# Designing a nanobody against the ribonuclease P protein component

Our target is the ribonuclease P protein component from Microcella.

Target sequence: MLARAHRVRSGSDFRETMRRGRKTANPTAVVYARSGEETAPVRFGIIVSKAVGGAVVRNRIKRRVRAICANVAPSIPAGTAVVIRMLPAAAEVSWDTLREQLTTTIRRAVNA

Starting nanobody, numbered sequentially along the chain: EVQLVESGGGLVQAGGSLRLSCVASGISFSIKSMAWYRQPPGNERDWVATIVRGETDYADSVKGRFTVSRDNAKNTLYLQMNSLEPEDTATYYCWDLKRNIWGQGTLVTVSS

Backbone model:
């Protein structure tokens, strides 16, 4: 479970990360990453568009993405803000494919 | 066994157009959730476009130039490529998201 300290909390933080961040995309997600103050923990914002599916599907995707974020967080520099926008393909792929693709895409966005 | 076969690749001058086809062979299935990838010479495969339940998404590098569509009666996925650039040179693959099946690819070469 992704700790509360690791969550993007404000709408302006979301918008700034998407506006200024480095962007990487694949079929399941668009990932934005922006450096920040080294004293802050890594933070993740997760957006699941209505095009992905109904509420049950979207909540399942969000839980899975939070688990992936928790797993990759230790390898990401402190102060980094990561916003992940999930796309309809996220509901069509297996868990293994989602985990593999999203992990790779997050790391590419961070290291870009 | 279900197979995907791409065709329509070839040599084309920069600024030109090509239409790729991906025909799904196999008994009584619909190609509803599909993607196109491409692999430039000596590089990793890159996502190009996705169609899922009528929703389309495109990589930034091809937006406005490429269009994905399908013909359910022919079990065929299409990629219309306009305003081709030398950087579009690659082997193009189609991918069935739910079945996790890839085609064998069709080569597109764009000369300057």
């Amino acid at each position: 479970m992704l700790a509360r300290a690791h969550r993007v909390r404000s709408g302006s933080d979301f918008r700034e990360t998407m506006r200024r961040g480095r962007k990487t995309a694949n079929p399941t997600a668009v990932v934005y990453a922006r450096s920040g103050e080294e004293t802050a923990p890594v933070r993740f914002g997760i957006i699941v568009s209505k095009a992905v599916g109904g509420a049950v599907v979207r909540n399942r995707i969000k839980r899975r993405v939070r688990a992936i974020c928790a797993n990759v967080a230790p390898s990401i520099p402190a102060g980094t803000a990561v916003v992940i926008r999930m796309l309809p393909a996220a509901a069509e792929v297996s868990w293994d494919t989602l985990r593999e693709q999203l992990t790779t895409t997050i790391r590419r966005a961070v290291n870009a | 066994e279900v197979q995907l076969v791409e065709s329509g690749g070839g040599l084309v001058q920069a600024g030109g157009s090509l239409r790729l086809s991906c025909v799904a062979s196999g008994i009584s299935f619909s190609i509803k959730s599909m993607a196109w990838y491409r692999q430039p010479p000596g590089n990793e495969r890159d996502w190009v476009a996705t169609i899922v339940r009528g929703e389309t998404d495109y990589a930034d590098s091809v937006k406005g130039r490429f269009t994905v569509s399908r013909d359910n009666a022919k079990n065929t996925l299409y990629l219309q490529m306009n305003s081709l650039e030398p950087e579009d040179t690659a082997t193009y693959y189609c991918w069935d998201l739910k079945r996790n099946i890839w085609g064998q690819g069709t080569l597109v070469t764009v000369s300057s």

Every structure and every effect on binding that follows was computed, not measured.

## Trial 1: D57E+W95P

We began with two changes to the binder. D57, in CDR2, grazed the target's L87, while W95, in CDR3, rested against its T97.

The pair was expected to reduce affinity sharply, and no reliable complex emerged. Proline removes a large aromatic surface and constrains the backbone, so it was the natural suspect, though this trial could not separate the two changes.

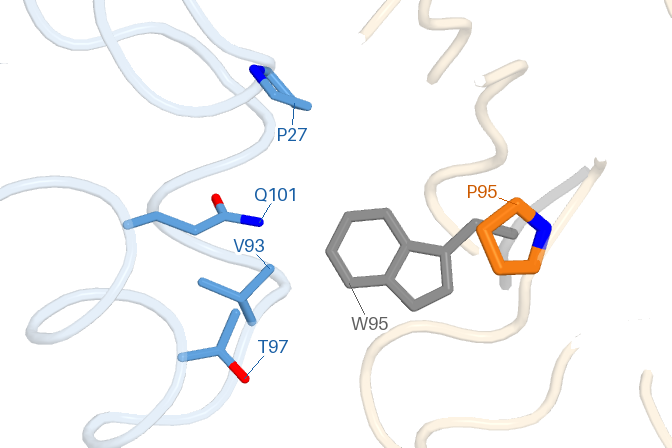
W95P laid onto the earlier pose near target P27, V93, T97 and Q101, with the old side chain gray, the new one orange and the target blue. Here and below, any dashes link polar atoms that lie close in one sampled model; some don't hold up in repeat predictions, and the text doesn't count them.

## Trial 2: E55V

Next came E55, a CDR2 residue that brushed the target's A51 and P88.

Valine was expected to leave affinity about the same, so the starting design remained the current lead. V55 did settle against P88, and the binder's D57 and W95 gained contacts with target L87 and P27, but these brought no clear benefit.

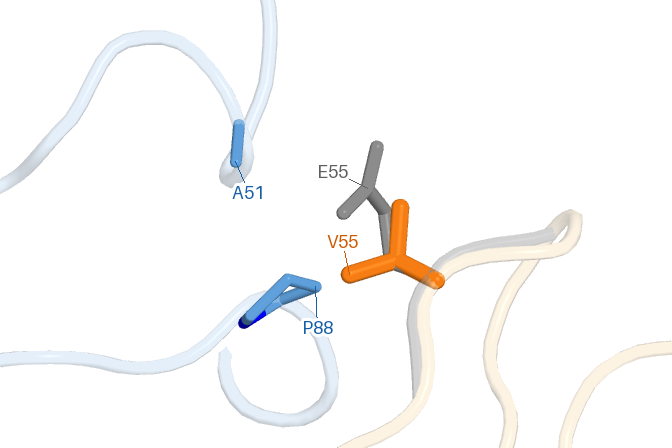
E55V beside target A51 and P88.

## Trial 3: D57E

What about D57E alone? The aspartate, remember, only just reached the target's L87.

This change was expected to enhance affinity, and the variant became the current lead. E57 now lay against L87, and the binder's W95 met target P27. Glutamate's extra methylene probably offered the leucine more nonpolar surface. The result also pointed to W95P as the problem in trial 1.

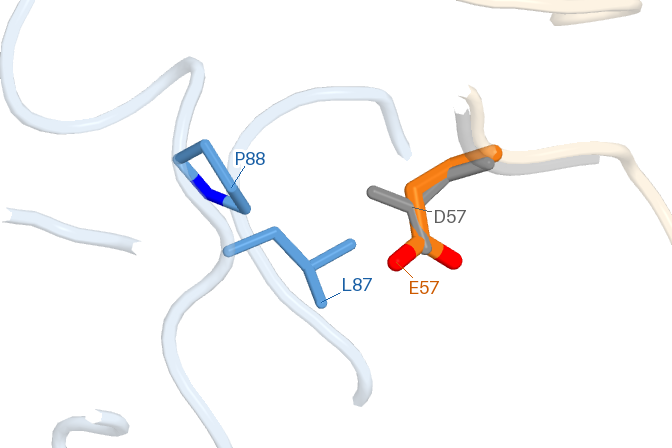
D57E beside target L87 and P88.

## Trial 4: T50D+K98T

In the binder's CDR2, T50 lightly touched the target's P27 and A89. In CDR3, K98 leaned on the target's E92.

A large reduction in affinity was expected, with no trustworthy pose to inspect. Aspartate may have put a charge in nonpolar surroundings, while threonine removed a positive charge beside E92. Either could have been responsible.

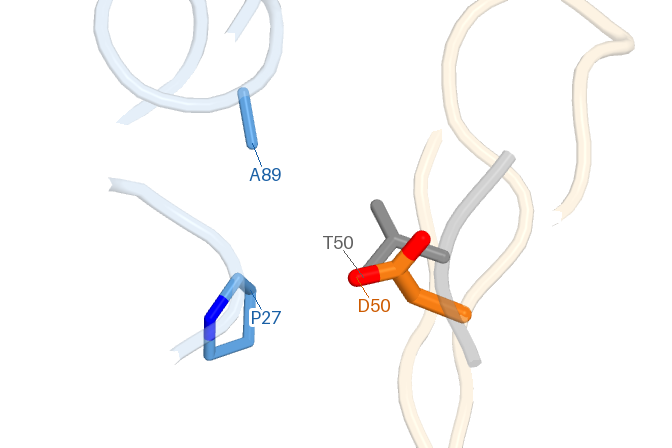
T50D near target P27 and A89.

## Trial 5: S33A+E55D

The binder's S33, in CDR1, sat against the target's E92 and hydrogen-bonded to it. E55 by now rested on target P88.

Together, the changes were expected to make little difference to affinity, and neither was kept. A33 still contacted E92, without the hydrogen bond, and the shorter D55 only skimmed A51 and P88. Apparently the interface could spare that bond.

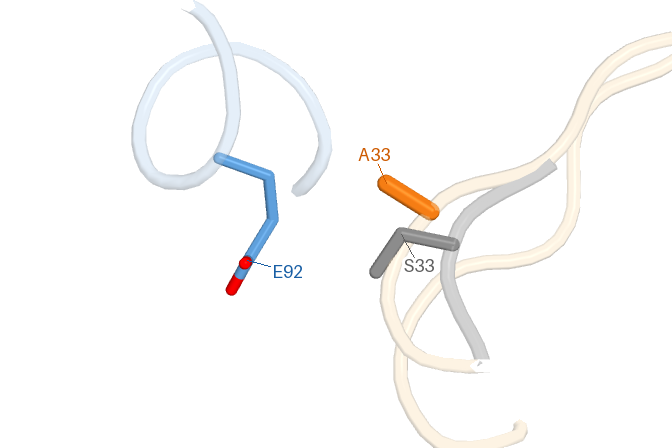
S33A beside target E92.

## Trial 6: N100G

Further along CDR3, N100 made only a glancing contact with the target's T97.

With glycine there, expected affinity hardly moved, and the current lead stayed. G100 had no lasting contact, and the binder's W95 slipped off target P27 and Q101. The asparagine seemed to contribute little.

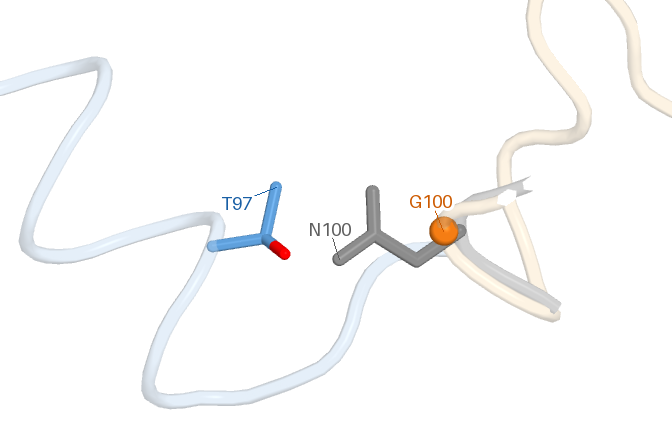
N100G near target T97.

## Trial 7: L97Q

Now consider the binder's L97, in CDR3, which nestled against the target's A89, E92 and V93.

Glutamine was expected to reduce affinity greatly, and the complex could not be modelled with confidence. A polar amide may have been costly to bury beside alanine and valine without good hydrogen-bond partners.

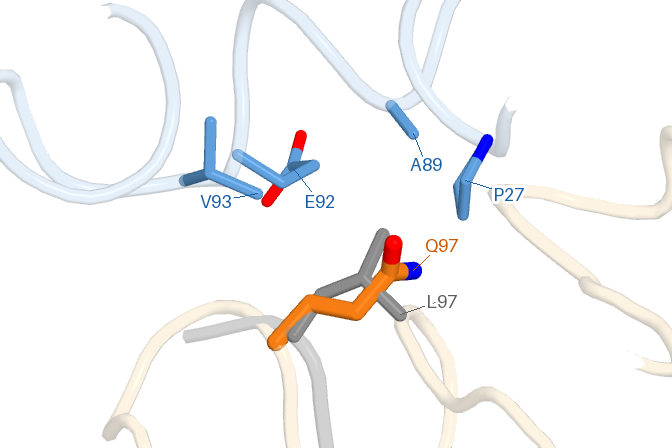
L97Q among target P27, A89, E92 and V93.

## Trial 8: S33R

We returned to S33, the small CDR1 residue hydrogen-bonded to the target's E92.

Arginine was expected to reduce affinity, and we set it aside. R33 did form a salt bridge with E92, but the binder's L97 lost its contact with that glutamate. Since alanine had been tolerated, bulk was a plausible cause: the binder's R53 and K98 already surrounded E92.

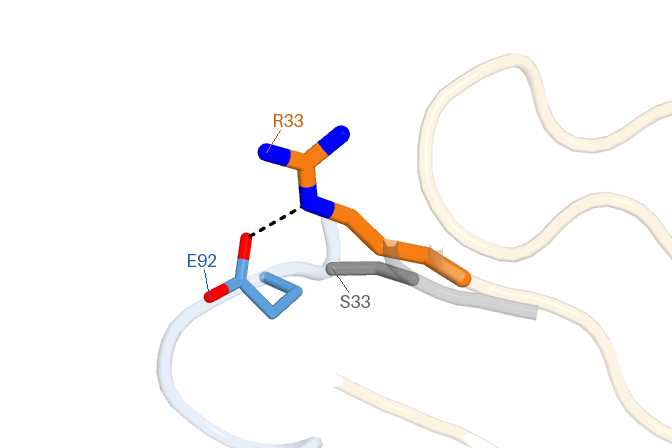
S33R beside target E92.

## Trial 9: T50G

This change stripped the side chain from the binder's T50, which had little contact with target P27 and A89.

The expected result was a steep reduction in affinity. G50 held no stable contact, the binder's S33 and V52 no longer packed against target E92, and its W95 left P27. A new backbone hydrogen bond, between binder R45 and target R108, did not compensate. Threonine probably supported the binding surface more than its own contacts suggested.

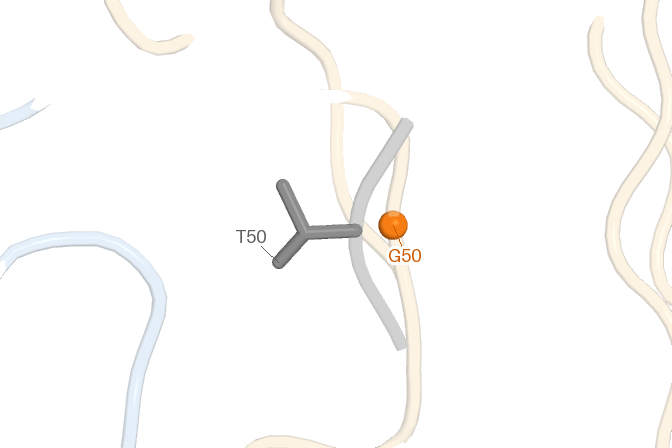
T50G, with the old binder laid onto the new pose and no target residue close enough to draw.

## Trial 10: L97A

Back in CDR3, alanine replaced the leucine that lay against the target's A89, E92 and V93.

It was expected to enhance affinity, and this variant took over as the current lead. A97 itself barely reached E92 and V93, but the binder's W95 gained target V93, and its E55 gained target A51. Perhaps a smaller side chain, still nonpolar unlike glutamine, let its neighbours settle closer.

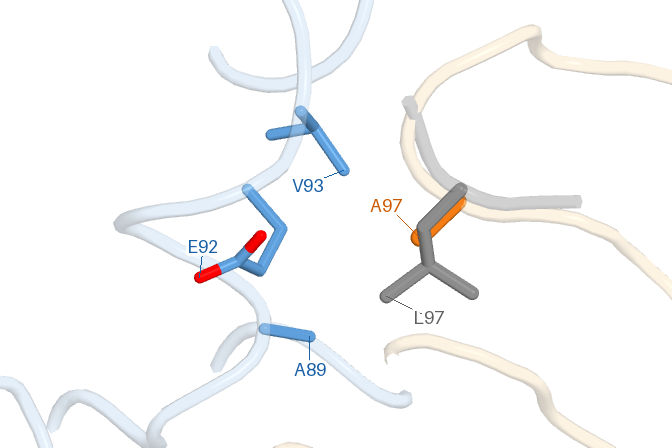
L97A near target A89, E92 and V93.

## Trial 11: E55I+K98R

At this point the binder's E55 rested on target A51 and P88, while its K98 only brushed target E92.

The combination was expected to enhance affinity, so both changes went into the current lead. I55 kept the P88 contact, and R98 lay against E92 and formed a salt bridge. Isoleucine suits a proline ring, and arginine's broad charged group suits a carboxylate. Valine at 55 had been neutral, which hinted at R98, but neither change was tested alone.

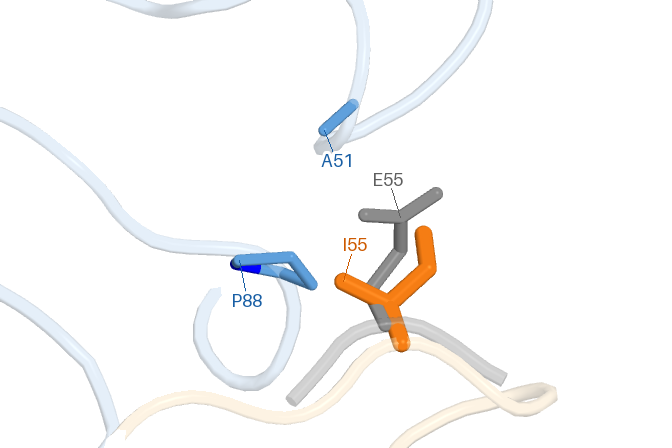
E55I beside target A51 and P88.

## Trial 12: T50Y

The binder's T50, now packed against target P27, was exchanged for tyrosine.

Affinity was expected to fall a long way. Yet Y50 touched more of the target, reaching L87 and P88 as well as P27, so the contacts did not explain the loss. Taken with glycine and aspartate, it suggested a site with narrow limits on size and perhaps charge.

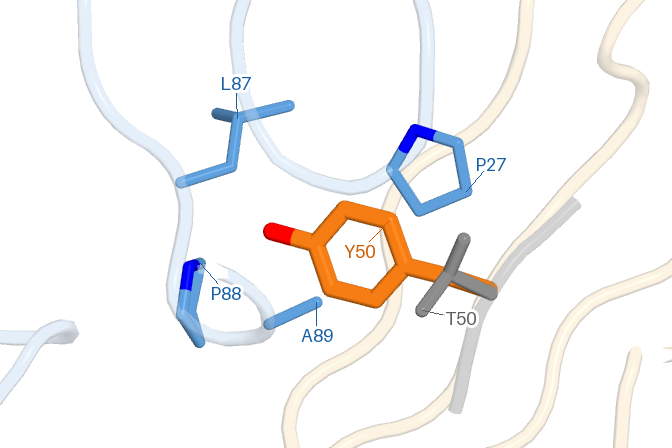
T50Y among target P27, L87, P88 and A89.

## Trial 13: A35V

At the end of CDR1, A35 was just within reach of the target's P27.

No real change in affinity was expected from valine, and we kept alanine. V35 made fuller contact with P27, a proline already covered by the binder's Y37, W47, T50 and W95. Presumably little remained to be gained.

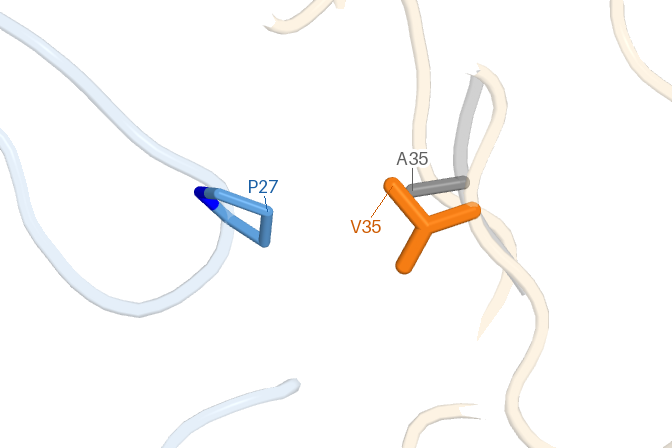
A35V beside target P27.

## Trial 14: S30T

Elsewhere in CDR1, S30 had no consistent contact with the target.

Threonine was expected to be neutral for affinity and was not carried forward. T30 also stayed clear of the target, so its extra methyl group probably had nothing to meet.

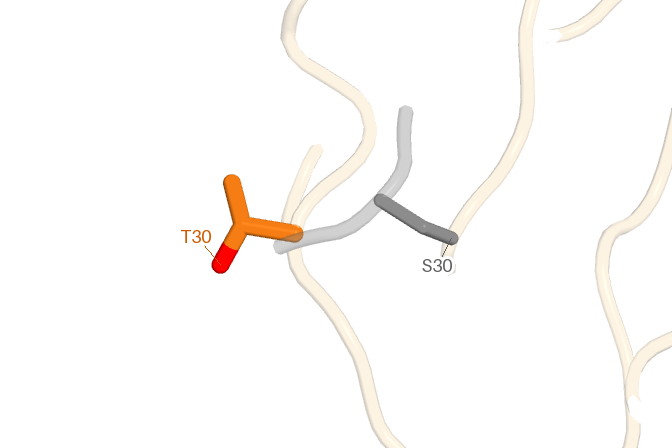
S30T, with the old binder laid onto the new pose and no target residue near enough to show.

## Trial 15: F29Y

Its neighbour in the binder, F29, likewise lacked any steady contact with the target.

Again the expected affinity was essentially unchanged, and the current lead stood. Y29 found no lasting partner on the target, which likely left the added hydroxyl with no part to play.

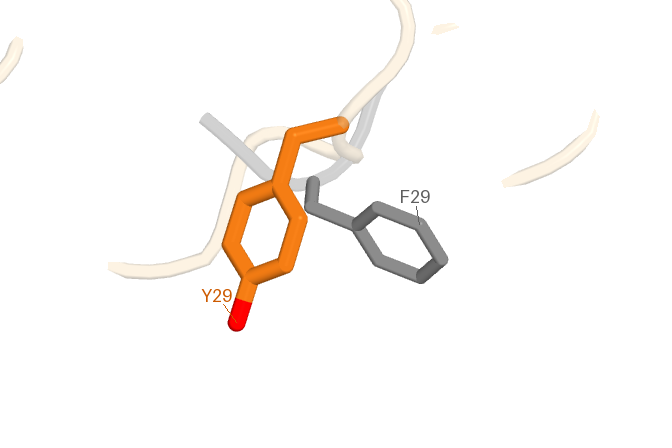
F29Y, with no target residue close enough to draw.

## Trial 16: A35M+A97G

Here two binder alanines changed together. A35 grazed the target's P27, and A97 grazed its E92 and V93.

This pair was expected to reduce affinity severely. M35 pressed against P27, and G97 skimmed E92, V93 and S94. Meanwhile the binder's W95 lost P27, and its S33 lost the hydrogen bond to E92. Methionine may have crowded the tryptophan, or glycine may have loosened CDR3; we could not tell which.

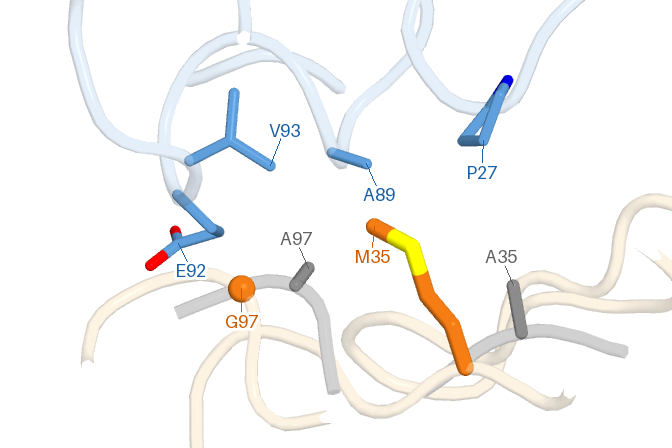
A97G and A35M near target P27, A89, E92 and V93.

## Trial 17: R53E

The binder's R53, in CDR2, had two jobs. It hydrogen-bonded to the backbone of the target's A51 and V52, and it formed a salt bridge with the target's E92.

Reversing its charge was expected to reduce affinity drastically. E53 made neither interaction and placed one negative charge near another at E92. Lost bonds and repulsion probably both contributed.

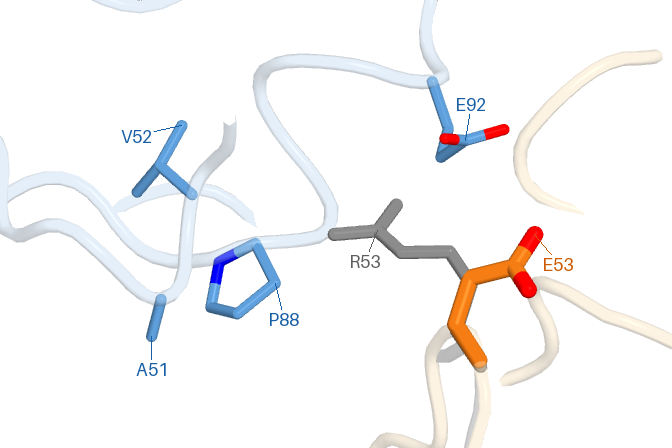
R53E near target A51, V52, P88 and E92.

## Trial 18: S33G

The binder's S33, still hydrogen-bonded to target E92, was trimmed to glycine.

Affinity was expected to stay much as it was, and serine remained. G33 scarcely touched E92, the binder's R98 no longer packed on that residue, and its W95 lost target T97. As with alanine, staying small seemed to matter more than keeping the hydroxyl.

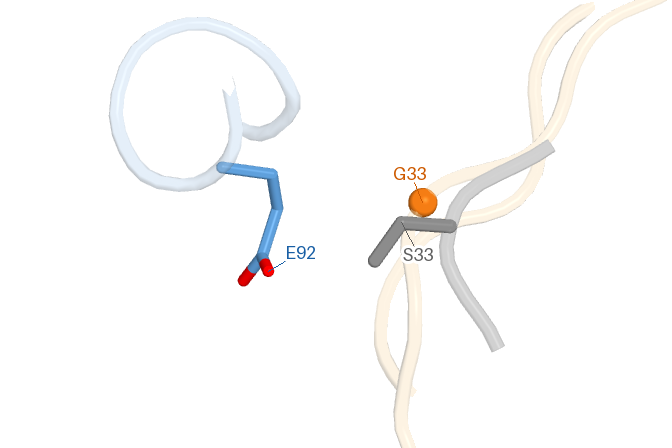
S33G near target E92.

## Trial 19: R53L+R98G

Both of these binder arginines formed salt bridges with target E92, and R53 also held the backbone of target A51 and V52.

Replacing them was expected to cause a major reduction in affinity, and no dependable pose was found. Neither leucine nor glycine can supply those side-chain bonds, a likely reason, although the loss could not be divided between them.

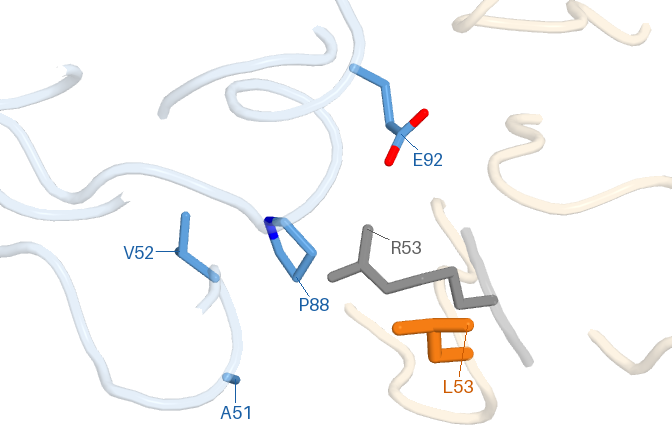
R53L near target A51, V52, P88 and E92.

## What this target wants from a binder

The best design came from trial 11 and carried E55I+D57E+L97A+K98R. Its interface was modelled with confidence, and it was expected to enhance affinity greatly over the start.

Final sequence: EVQLVESGGGLVQAGGSLRLSCVASGISFSIKSMAWYRQPPGNERDWVATIVRGITEYADSVKGRFTVSRDNAKNTLYLQMNSLEPEDTATYYCWDARRNIWGQGTLVTVSS

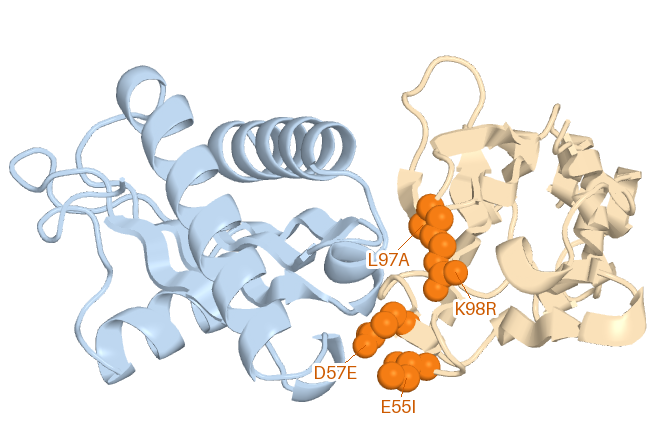
The final complex, with the target pale blue, the binder pale orange and side chains that differ from the start as orange spheres.

So what did the predictions favor? First, positive charge around the target's E92, supplied by the binder's R53 and R98, with R53 also gripping the target backbone at A51 and V52. Next to them, binder position 33 did best with a small residue: serine, alanine or glycine.

Second, they favored well-fitted nonpolar contact. The binder's Y37, W47, T50 and W95 covered target P27, with W95 extending to V93 and T97. Its V52 and I55 met target P88, and E57 reached L87. Alanine was the best residue tried at binder position 97. Two framework salt bridges, from D46 to target R108 and from D60 to target K23, completed the picture but were never tested.

Finally, the predictions argued against negative charge at binder position 53, arginine at 33, glutamine at 97, proline at 95 and every replacement tried for T50. Conservative changes at 29 and 30, away from the target, offered nothing. Added contact alone was a poor guide, and the predictions favored side chains that suited the target while leaving their neighbours room.